The target is a Bacteroidota secretion system C-terminal sorting domain-containing protein, or possibly one domain of it: MFYFANIFFNKTGLSDIGANKLNIQVFPNSAKTQCKVLFTCETYSDIIISLVDISGKIVCITERQKFQSGKHSVDINLEGIPDGVYIIKVLNNEQSFHQKLVISKR

The starting design is a 91-residue helical minibinder: SDEEEVIRLLIELIRAVKKKDAEKAIKTLRRLARIDRKIAKEVANILKSRGSPKLLIRRLYGVLYNHLRKRRGFSEEEALEFIDEARKELQ

Predicted complex (target, then binder):
């Protein structure tokens, strides 16, 4: 029963106490032509953000960007990307974090 | 091989988009279509979309990433490192 949850927990790199304190927020959700990805870096971090469709295919992938510790915001342009359900994947050095995104131009 | 040529053509296409060279992009797309029609169709759809050049480039790197992972057997780390090097070369 907990096998999949344990794998997800370990892969995300969240601490046991602060496991769900990762401050990745995506808004608006649903989104039309852009969304903001808010996140907090506990240490100096390399960040890559990608948008993944339901088949697991990368739809777009950002440059690797360096962030100091603290709270950050990145705008993701969604113009021309079809409506649907997507995953925003945030790769923080060696850890990845995921957030559902719904794109709806209506 | 065809898979290696797809990589070269995708990088050339990204260069053309960065330089806003539509003629070069179309010529490169035609060459890509002769090797891999499916990837060329994906690229054509991206180039026809209303995205900014920055978004188009991010989407084209997505196409390259998927090709490296699925057709060339790169790990995620290998594909990301390859893309990092390609971005630096195209500065």
């Amino acid at each position: 029963m907990f096998y999949f949850a344990n794998i997800f927990f370990n892969k995300t790199g969240l601490s046991d106490i602060g496991a769900n304190k990762l401050n990745i927020q995506v808004f608006p959700n649903s989104a039309k032509t852009q969304c903001k990805v808010l996140f907090t870096c506990e240490t100096y971090s390399d960040i890559i953000i990608s948008l993944v469709d339901i088949s697991g295919k990368i739809v777009c992938i950002t440059e690797r960007q360096k962030f100091q510790s603290g709270k950050h915001s990145v705008d993701i342009n969604l113009e021309g990307i079809p409506d649907g359900v997507y995953i925003i994947k945030v790769l923080n050095n060696e850890q990845s974090f995921h957030q559902k995104l719904v794109i709806s131009k209506r | 091989s065809d898979e290696e040529e797809v990589i070269r053509l995708l990088i050339e296409l990204i260069r053309a988009v960065k330089k806003k060279d539509a003629e070069k992009a179309i010529k490169t797309l035609r060459r890509l279509a002769r090797i891999d029609r499916k990837i060329a169709k994906e690229v054509a759809n991206i180039l026809k979309s209303r995205g900014s050049p920055k978004l188009l480039i991010r989407r084209l790197y997505g196409v390259l990433y998927n090709h490296l992972r699925k057709r060339r057997g790169f790990s995620e780390e290998e594909a990301l490192e390859f893309i990092d090097e390609a971005r630096k070369e195209l500065q």

The site on the target combines strands and loops. It offers hydrophobic side chains such as I48, I58 and I61, charges at K57, E63, R64 and K89, and exposed backbone around the loop from L78 to P82. The binder meets it mainly with helices 4 and 5. Every structure and effect on binding here comes from a computational prediction, with nothing measured. Each design is built on the best one so far, the working design, and compared with it.

## G51E

Is G51E worth making? Probably not, as binding is predicted to fall sharply. The binder's G51 sits in a loop, just grazing target E79, and with glutamate there no reliable complex emerges. Repulsion between the two acids is a plausible cause, as is a lack of room.

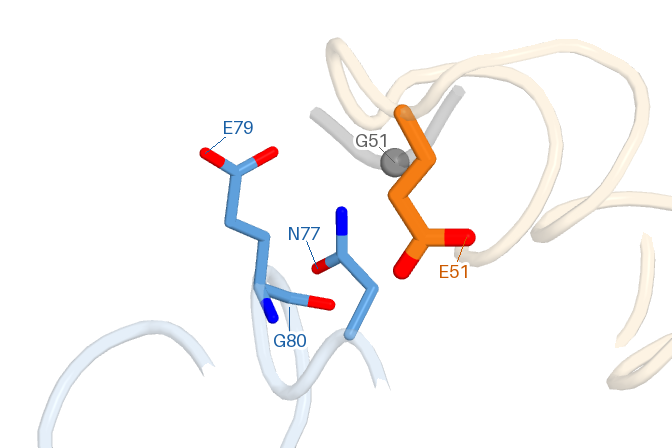
G51E beside target N77, E79 and G80, with the old side chain in gray, the new one in orange and target residues in blue. Dashes in these pictures mark polar contacts in a single prediction; the text counts only contacts that most of the models share.

## G51N/R58K/R59Q/G62Y

Does G51N/R58K/R59Q/G62Y improve on the working design? No, it is predicted to be a long step backward. On helix 4, R58 originally forms a salt bridge with target E63, R59 hydrogen-bonds to the backbone of target G80, and G62 skims target I58 and I61. The variant has no convincing placement. Tyrosine may crowd the interface, but no single edit can be blamed.

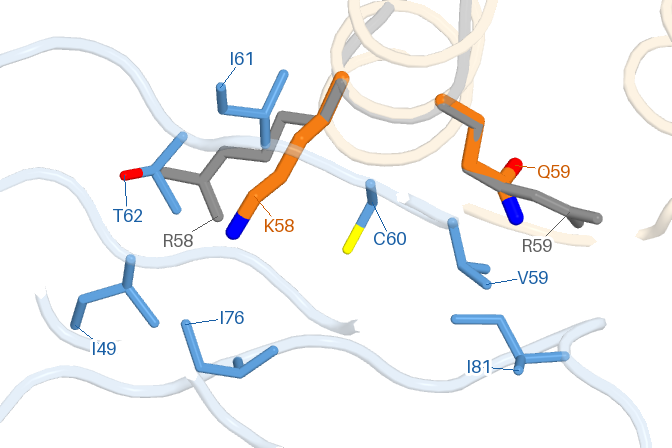
R58K and R59Q overlaid on the earlier pose, near target V59, C60, I61 and I81.

## R50H/L55K/R58Y/N66Q

Is there any binding benefit from R50H/L55K/R58Y/N66Q? None, and the computed penalty is large. Besides changing R58, the set replaces R50 and L55, which lie against target E79, and N66, which hydrogen-bonds to the backbone of target I58. The new arrangement is too uncertain to show which change matters.

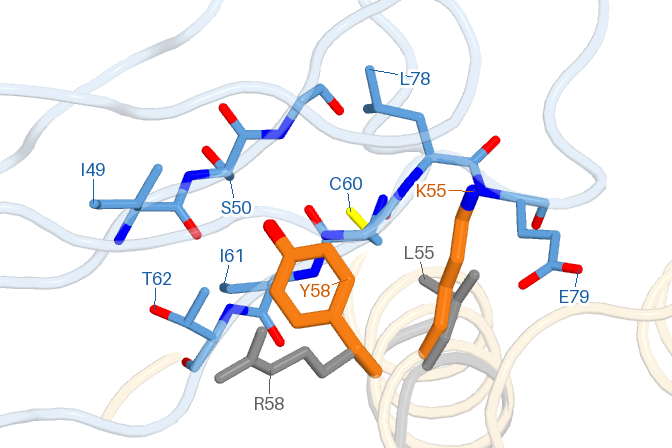
R58Y and L55K overlaid on the earlier pose, near target I61, T62, N77 and E79.

## R59M/I83L

Does R59M/I83L give the target a stronger partner? Yes, the prediction is for a stronger one, and both edits enter the working design. M59 trades arginine's hydrogen bond to target G80 for packing against target V59, while keeping contact with I81. On helix 5, L83 reaches target I61, where isoleucine had no steady contact.

Elsewhere, binder L55 gains target C60 and I81, while binder R87 loses its hydrogen bond to I61 and salt bridge with E63. Better hydrophobic packing seems to outweigh the polar losses, though the two edits cannot be separated.

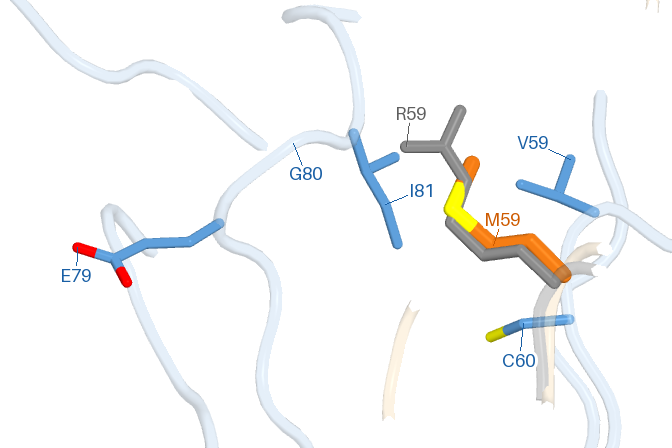
R59M among target V59, C60, G80 and I81.

## K70E

Which binds more tightly, the K70E variant or the working design? The variant is predicted to, so the edit stays. On helix 4, K70 has no lasting target contact, and E70 only brushes target K57. Replacing a positive charge with a negative one near that lysine probably helps, since charges act at a distance.

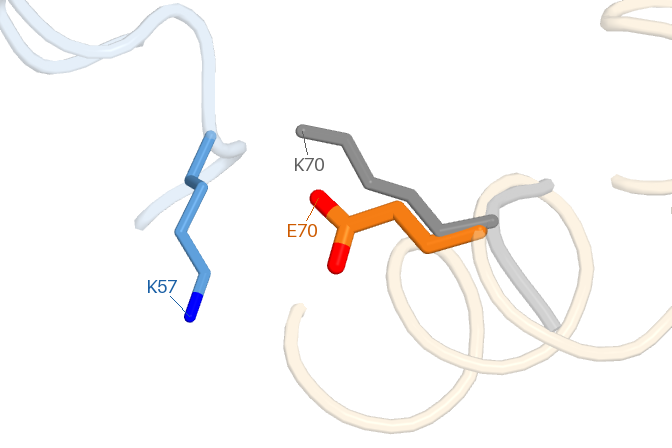
K70E with target K57.

## R58M/G62Y/E76L/D84Y

Would R58M/G62Y/E76L/D84Y be worthwhile? Probably not, given a steep predicted drop in binding. Binder R58, E76 and D84 form salt bridges with target E63, K89 and R64, respectively, and their replacements are uncharged. Those losses or the bulk at 62 could explain why no dependable pose appears.

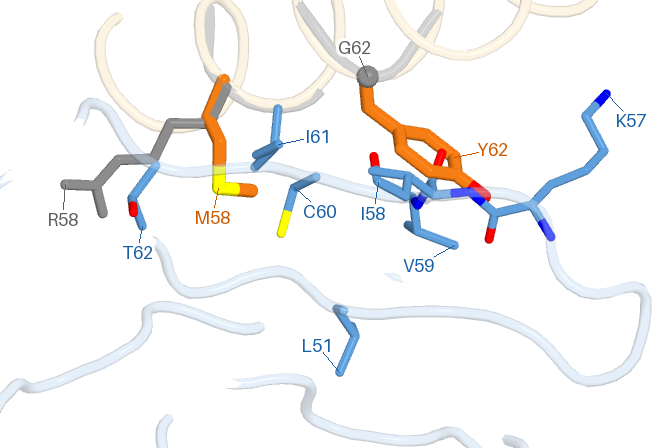
R58M and G62Y overlaid on the earlier pose, along target K57 to T62.

## L55Q

Is L55Q an improvement? No, its predicted binding is on par, and leucine stays for now. L55, on helix 4, rests against target C60, N77 and I81. Glutamine instead lies along N77 and E79 and hydrogen-bonds to their backbones, apparently an even trade for the hydrophobic contacts.

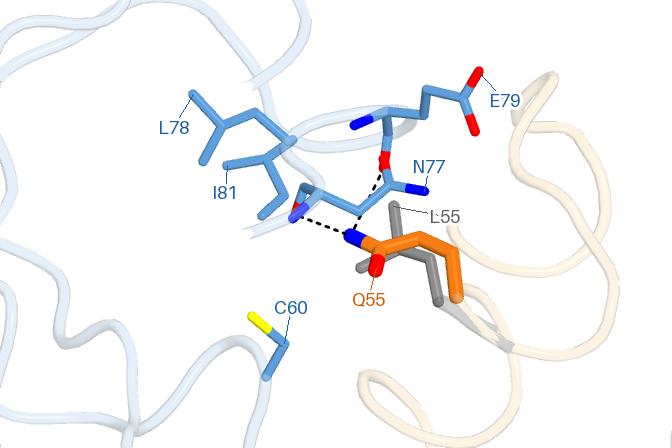
L55Q beside target C60, N77, E79 and I81.

## D84K

Does binding gain anything from D84K? No, it is modelled as a serious liability. D84 on helix 5 pairs with target R64, whereas lysine puts like charges side by side. Binder N66 also loses its packing against target I58, but the charge reversal is the likeliest explanation.

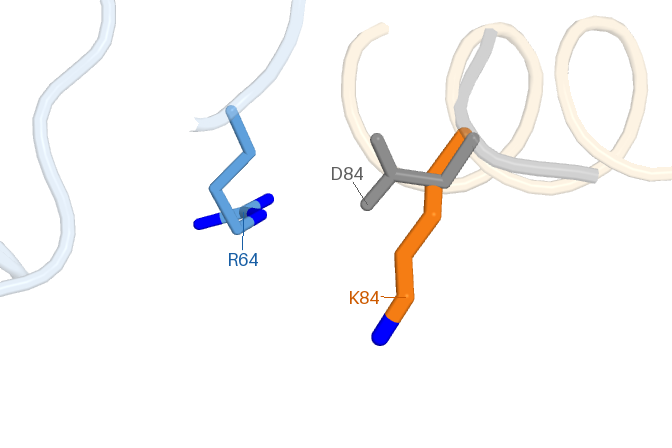
D84K with target R64.

## R50K

Would R50K make a stronger partner? No, an equivalent one is expected, and the working design stands. By now the loop residue R50 has no stable contact with the target, and lysine merely grazes target E79 and G80. Keeping the charge at a peripheral position seems to change little.

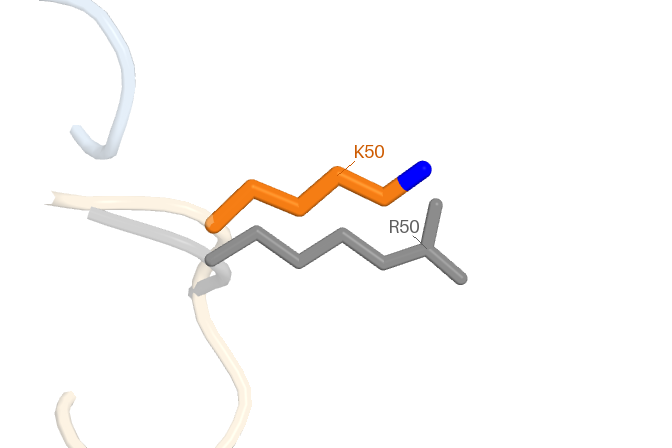
R50K, with no target residue close enough to draw.

## N45R/R50K/G51A/L55Q

Between N45R/R50K/G51A/L55Q and the working design, which holds the target more tightly? The prediction favors the variant, and all four edits carry forward. R45 reaches from helix 3 to hydrogen-bond with the backbone of target G80 and lean on P82, contacts asparagine lacked. A51 settles against target E79, where glycine only skimmed G80, and binder S52 gains a backbone hydrogen bond to E79.

Q55 again swaps hydrophobic packing for bonds to the target's N77 and E79 backbone. K50 makes no steady contact, and M59 shifts from target I81 to G80. Since R50K and L55Q are each neutral alone, the gain may come from N45R, G51A or the combination.

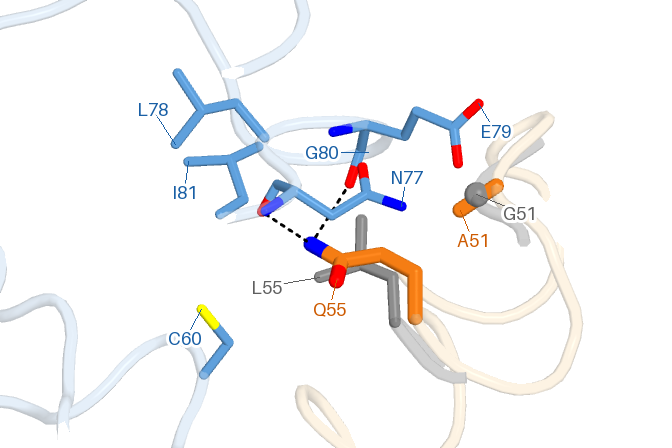
L55Q and G51A by target C60 and the stretch from N77 to I81.

## R58F

Is R58F worth a try? Not for binding, where no change is expected, so arginine remains. Phenylalanine loses the salt bridge with target E63 but keeps the backbone-to-backbone hydrogen bond with I61 and the packing against I61 and T62. Binder E77 also ends up near the like charge of target E94. The bridge appears dispensable when the other contacts survive.

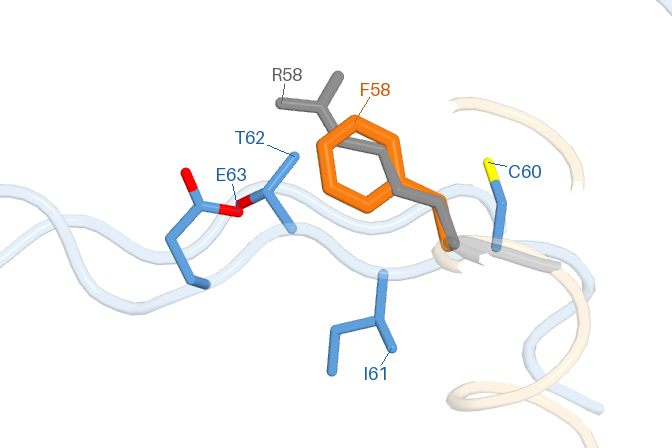
R58F beside target C60, I61, T62 and E63.

## R45H/R58K/Y65H/L80Q

Is R45H/R58K/Y65H/L80Q an advance? No, it is a major predicted setback. Binder Y65 and L80 cover target I58 and I48, and more polar replacements probably suit those isoleucines poorly. Histidine may also lack R45's reach to target G80. Without a trustworthy pose, these remain guesses.

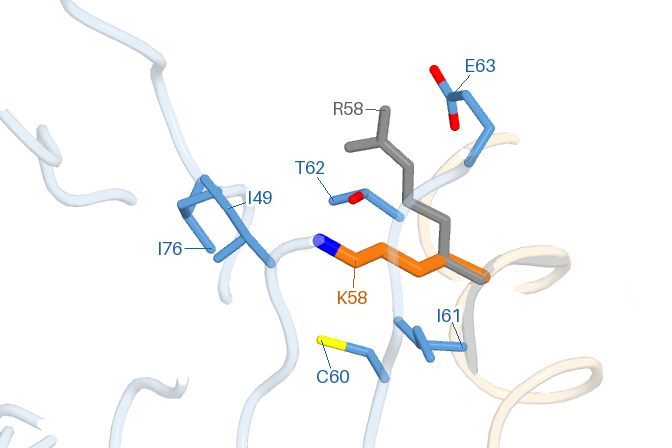
R58K overlaid on the earlier pose, near target I61, T62 and E63.

## S52R

Does S52R bring any benefit? Neither benefit nor harm is predicted, and serine stays. Arginine keeps this loop position's backbone hydrogen bond to target E79 and adds a salt bridge to it. The cost of ordering and desolvating a long, charged side chain may cancel the attraction.

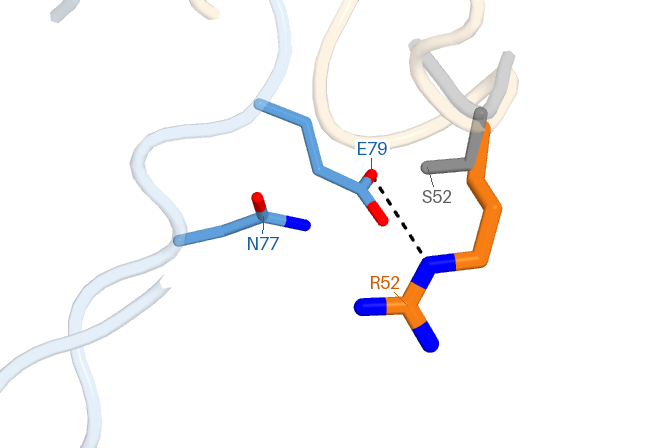
S52R with target N77 and E79.

## R87Y

Does the target get a stronger partner with R87Y? No, the two are computed to be equivalent, so the edit is left out. On helix 5, tyrosine gives up arginine's hydrogen bond to the backbone of target T62 but still lies against E63. That bond seems to contribute little.

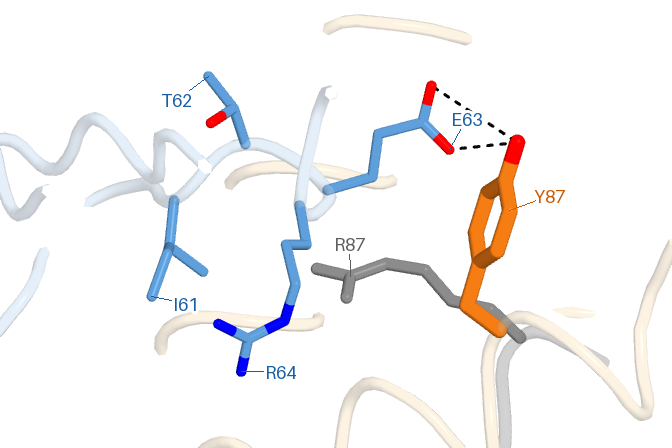
R87Y alongside target I61, T62, E63 and R64.

## Q55R

Which is the tighter binder, Q55R or the working design? The working design, by a wide predicted margin. Arginine still touches target N77 but loses glutamine's hydrogen bonds to the N77 and E79 backbone, and binder S52 loses its bond to E79 too. Fit to this loop appears to matter more than offering it an opposite charge.

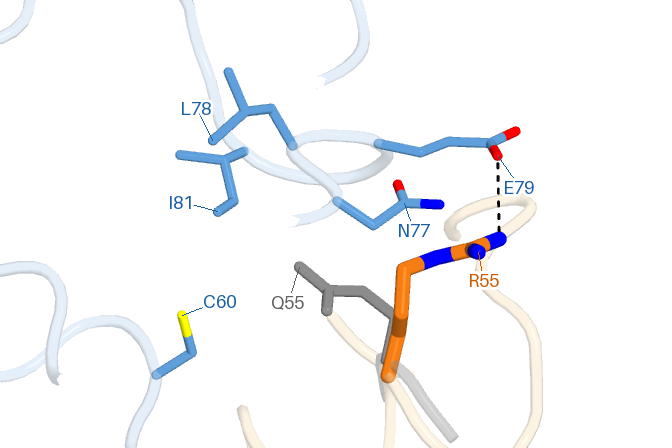
Q55R near target C60, N77, E79 and I81.

## M59V/E76Y

Is M59V/E76Y worth adopting? Probably not, since binding is predicted to fall. Methionine rests on target G80, while the shorter valine only just reaches target V59 and C60. Tyrosine forfeits E76's salt bridge with target K89 and finds no steady substitute. Either loss could be responsible.

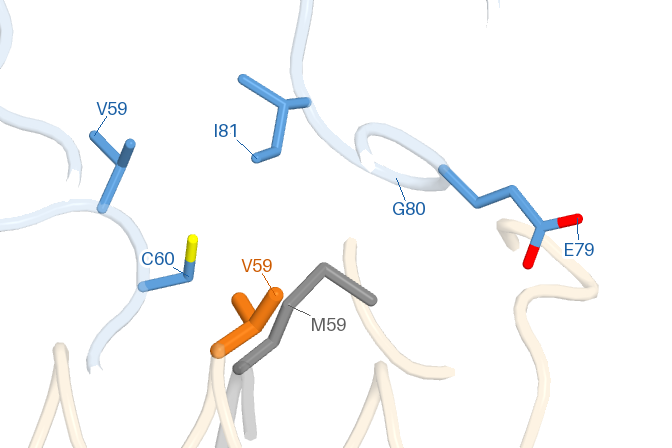
M59V among target V59, C60, G80 and I81.

## What the target wants

The best design carries N45R/R50K/G51A/L55Q/R59M/K70E/I83L. Its interface is confidently modelled, and it is predicted to bind far better than the start.

Its sequence is: SDEEEVIRLLIELIRAVKKKDAEKAIKTLRRLARIDRKIAKEVARILKSKASPKQLIRMLYGVLYNHLRERRGFSEEEALEFLDEARKELQ

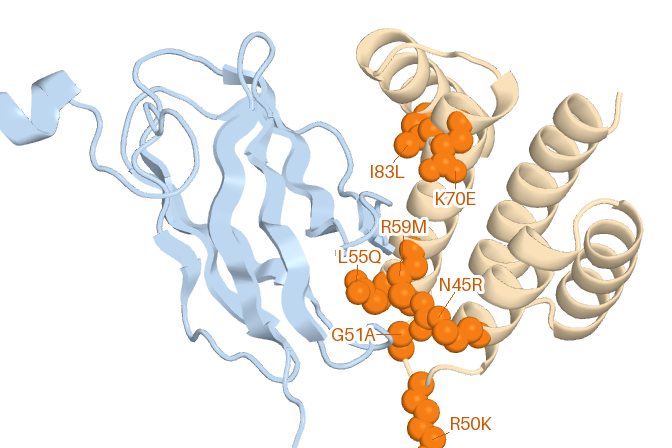
The final complex, with the target in pale blue, the binder in pale orange and side chains that differ from the start as orange spheres.

The predictions favor hydrophobic cover for the target's isoleucines, with binder Y65 on I58, L80 on I48 and L83 on I61. Binder positions 58 and 66 add hydrogen bonds to the target's backbone, and 58 accepts arginine or phenylalanine. Around these contacts, the predictions favor acids at binder 70, 76 and 84, which in the final complex form salt bridges with target K57, K89 and R64. Single edits support this at 70 and 84.

Along the target's N77 to P82 stretch, the favored binder combines a long hydrogen-bond donor at 45, a small residue at 51, glutamine at 55 and methionine at 59. Leucine does equally well at 55 in an earlier design, and the swaps tried alone at binder 50, 52 and 87 make little difference.

The predictions argue against glutamate at binder 51, arginine at 55 and lysine at 84. More tentatively, because these changes appear only alongside others, they also discourage bulk at 62 and more polar side chains at 65 and 80.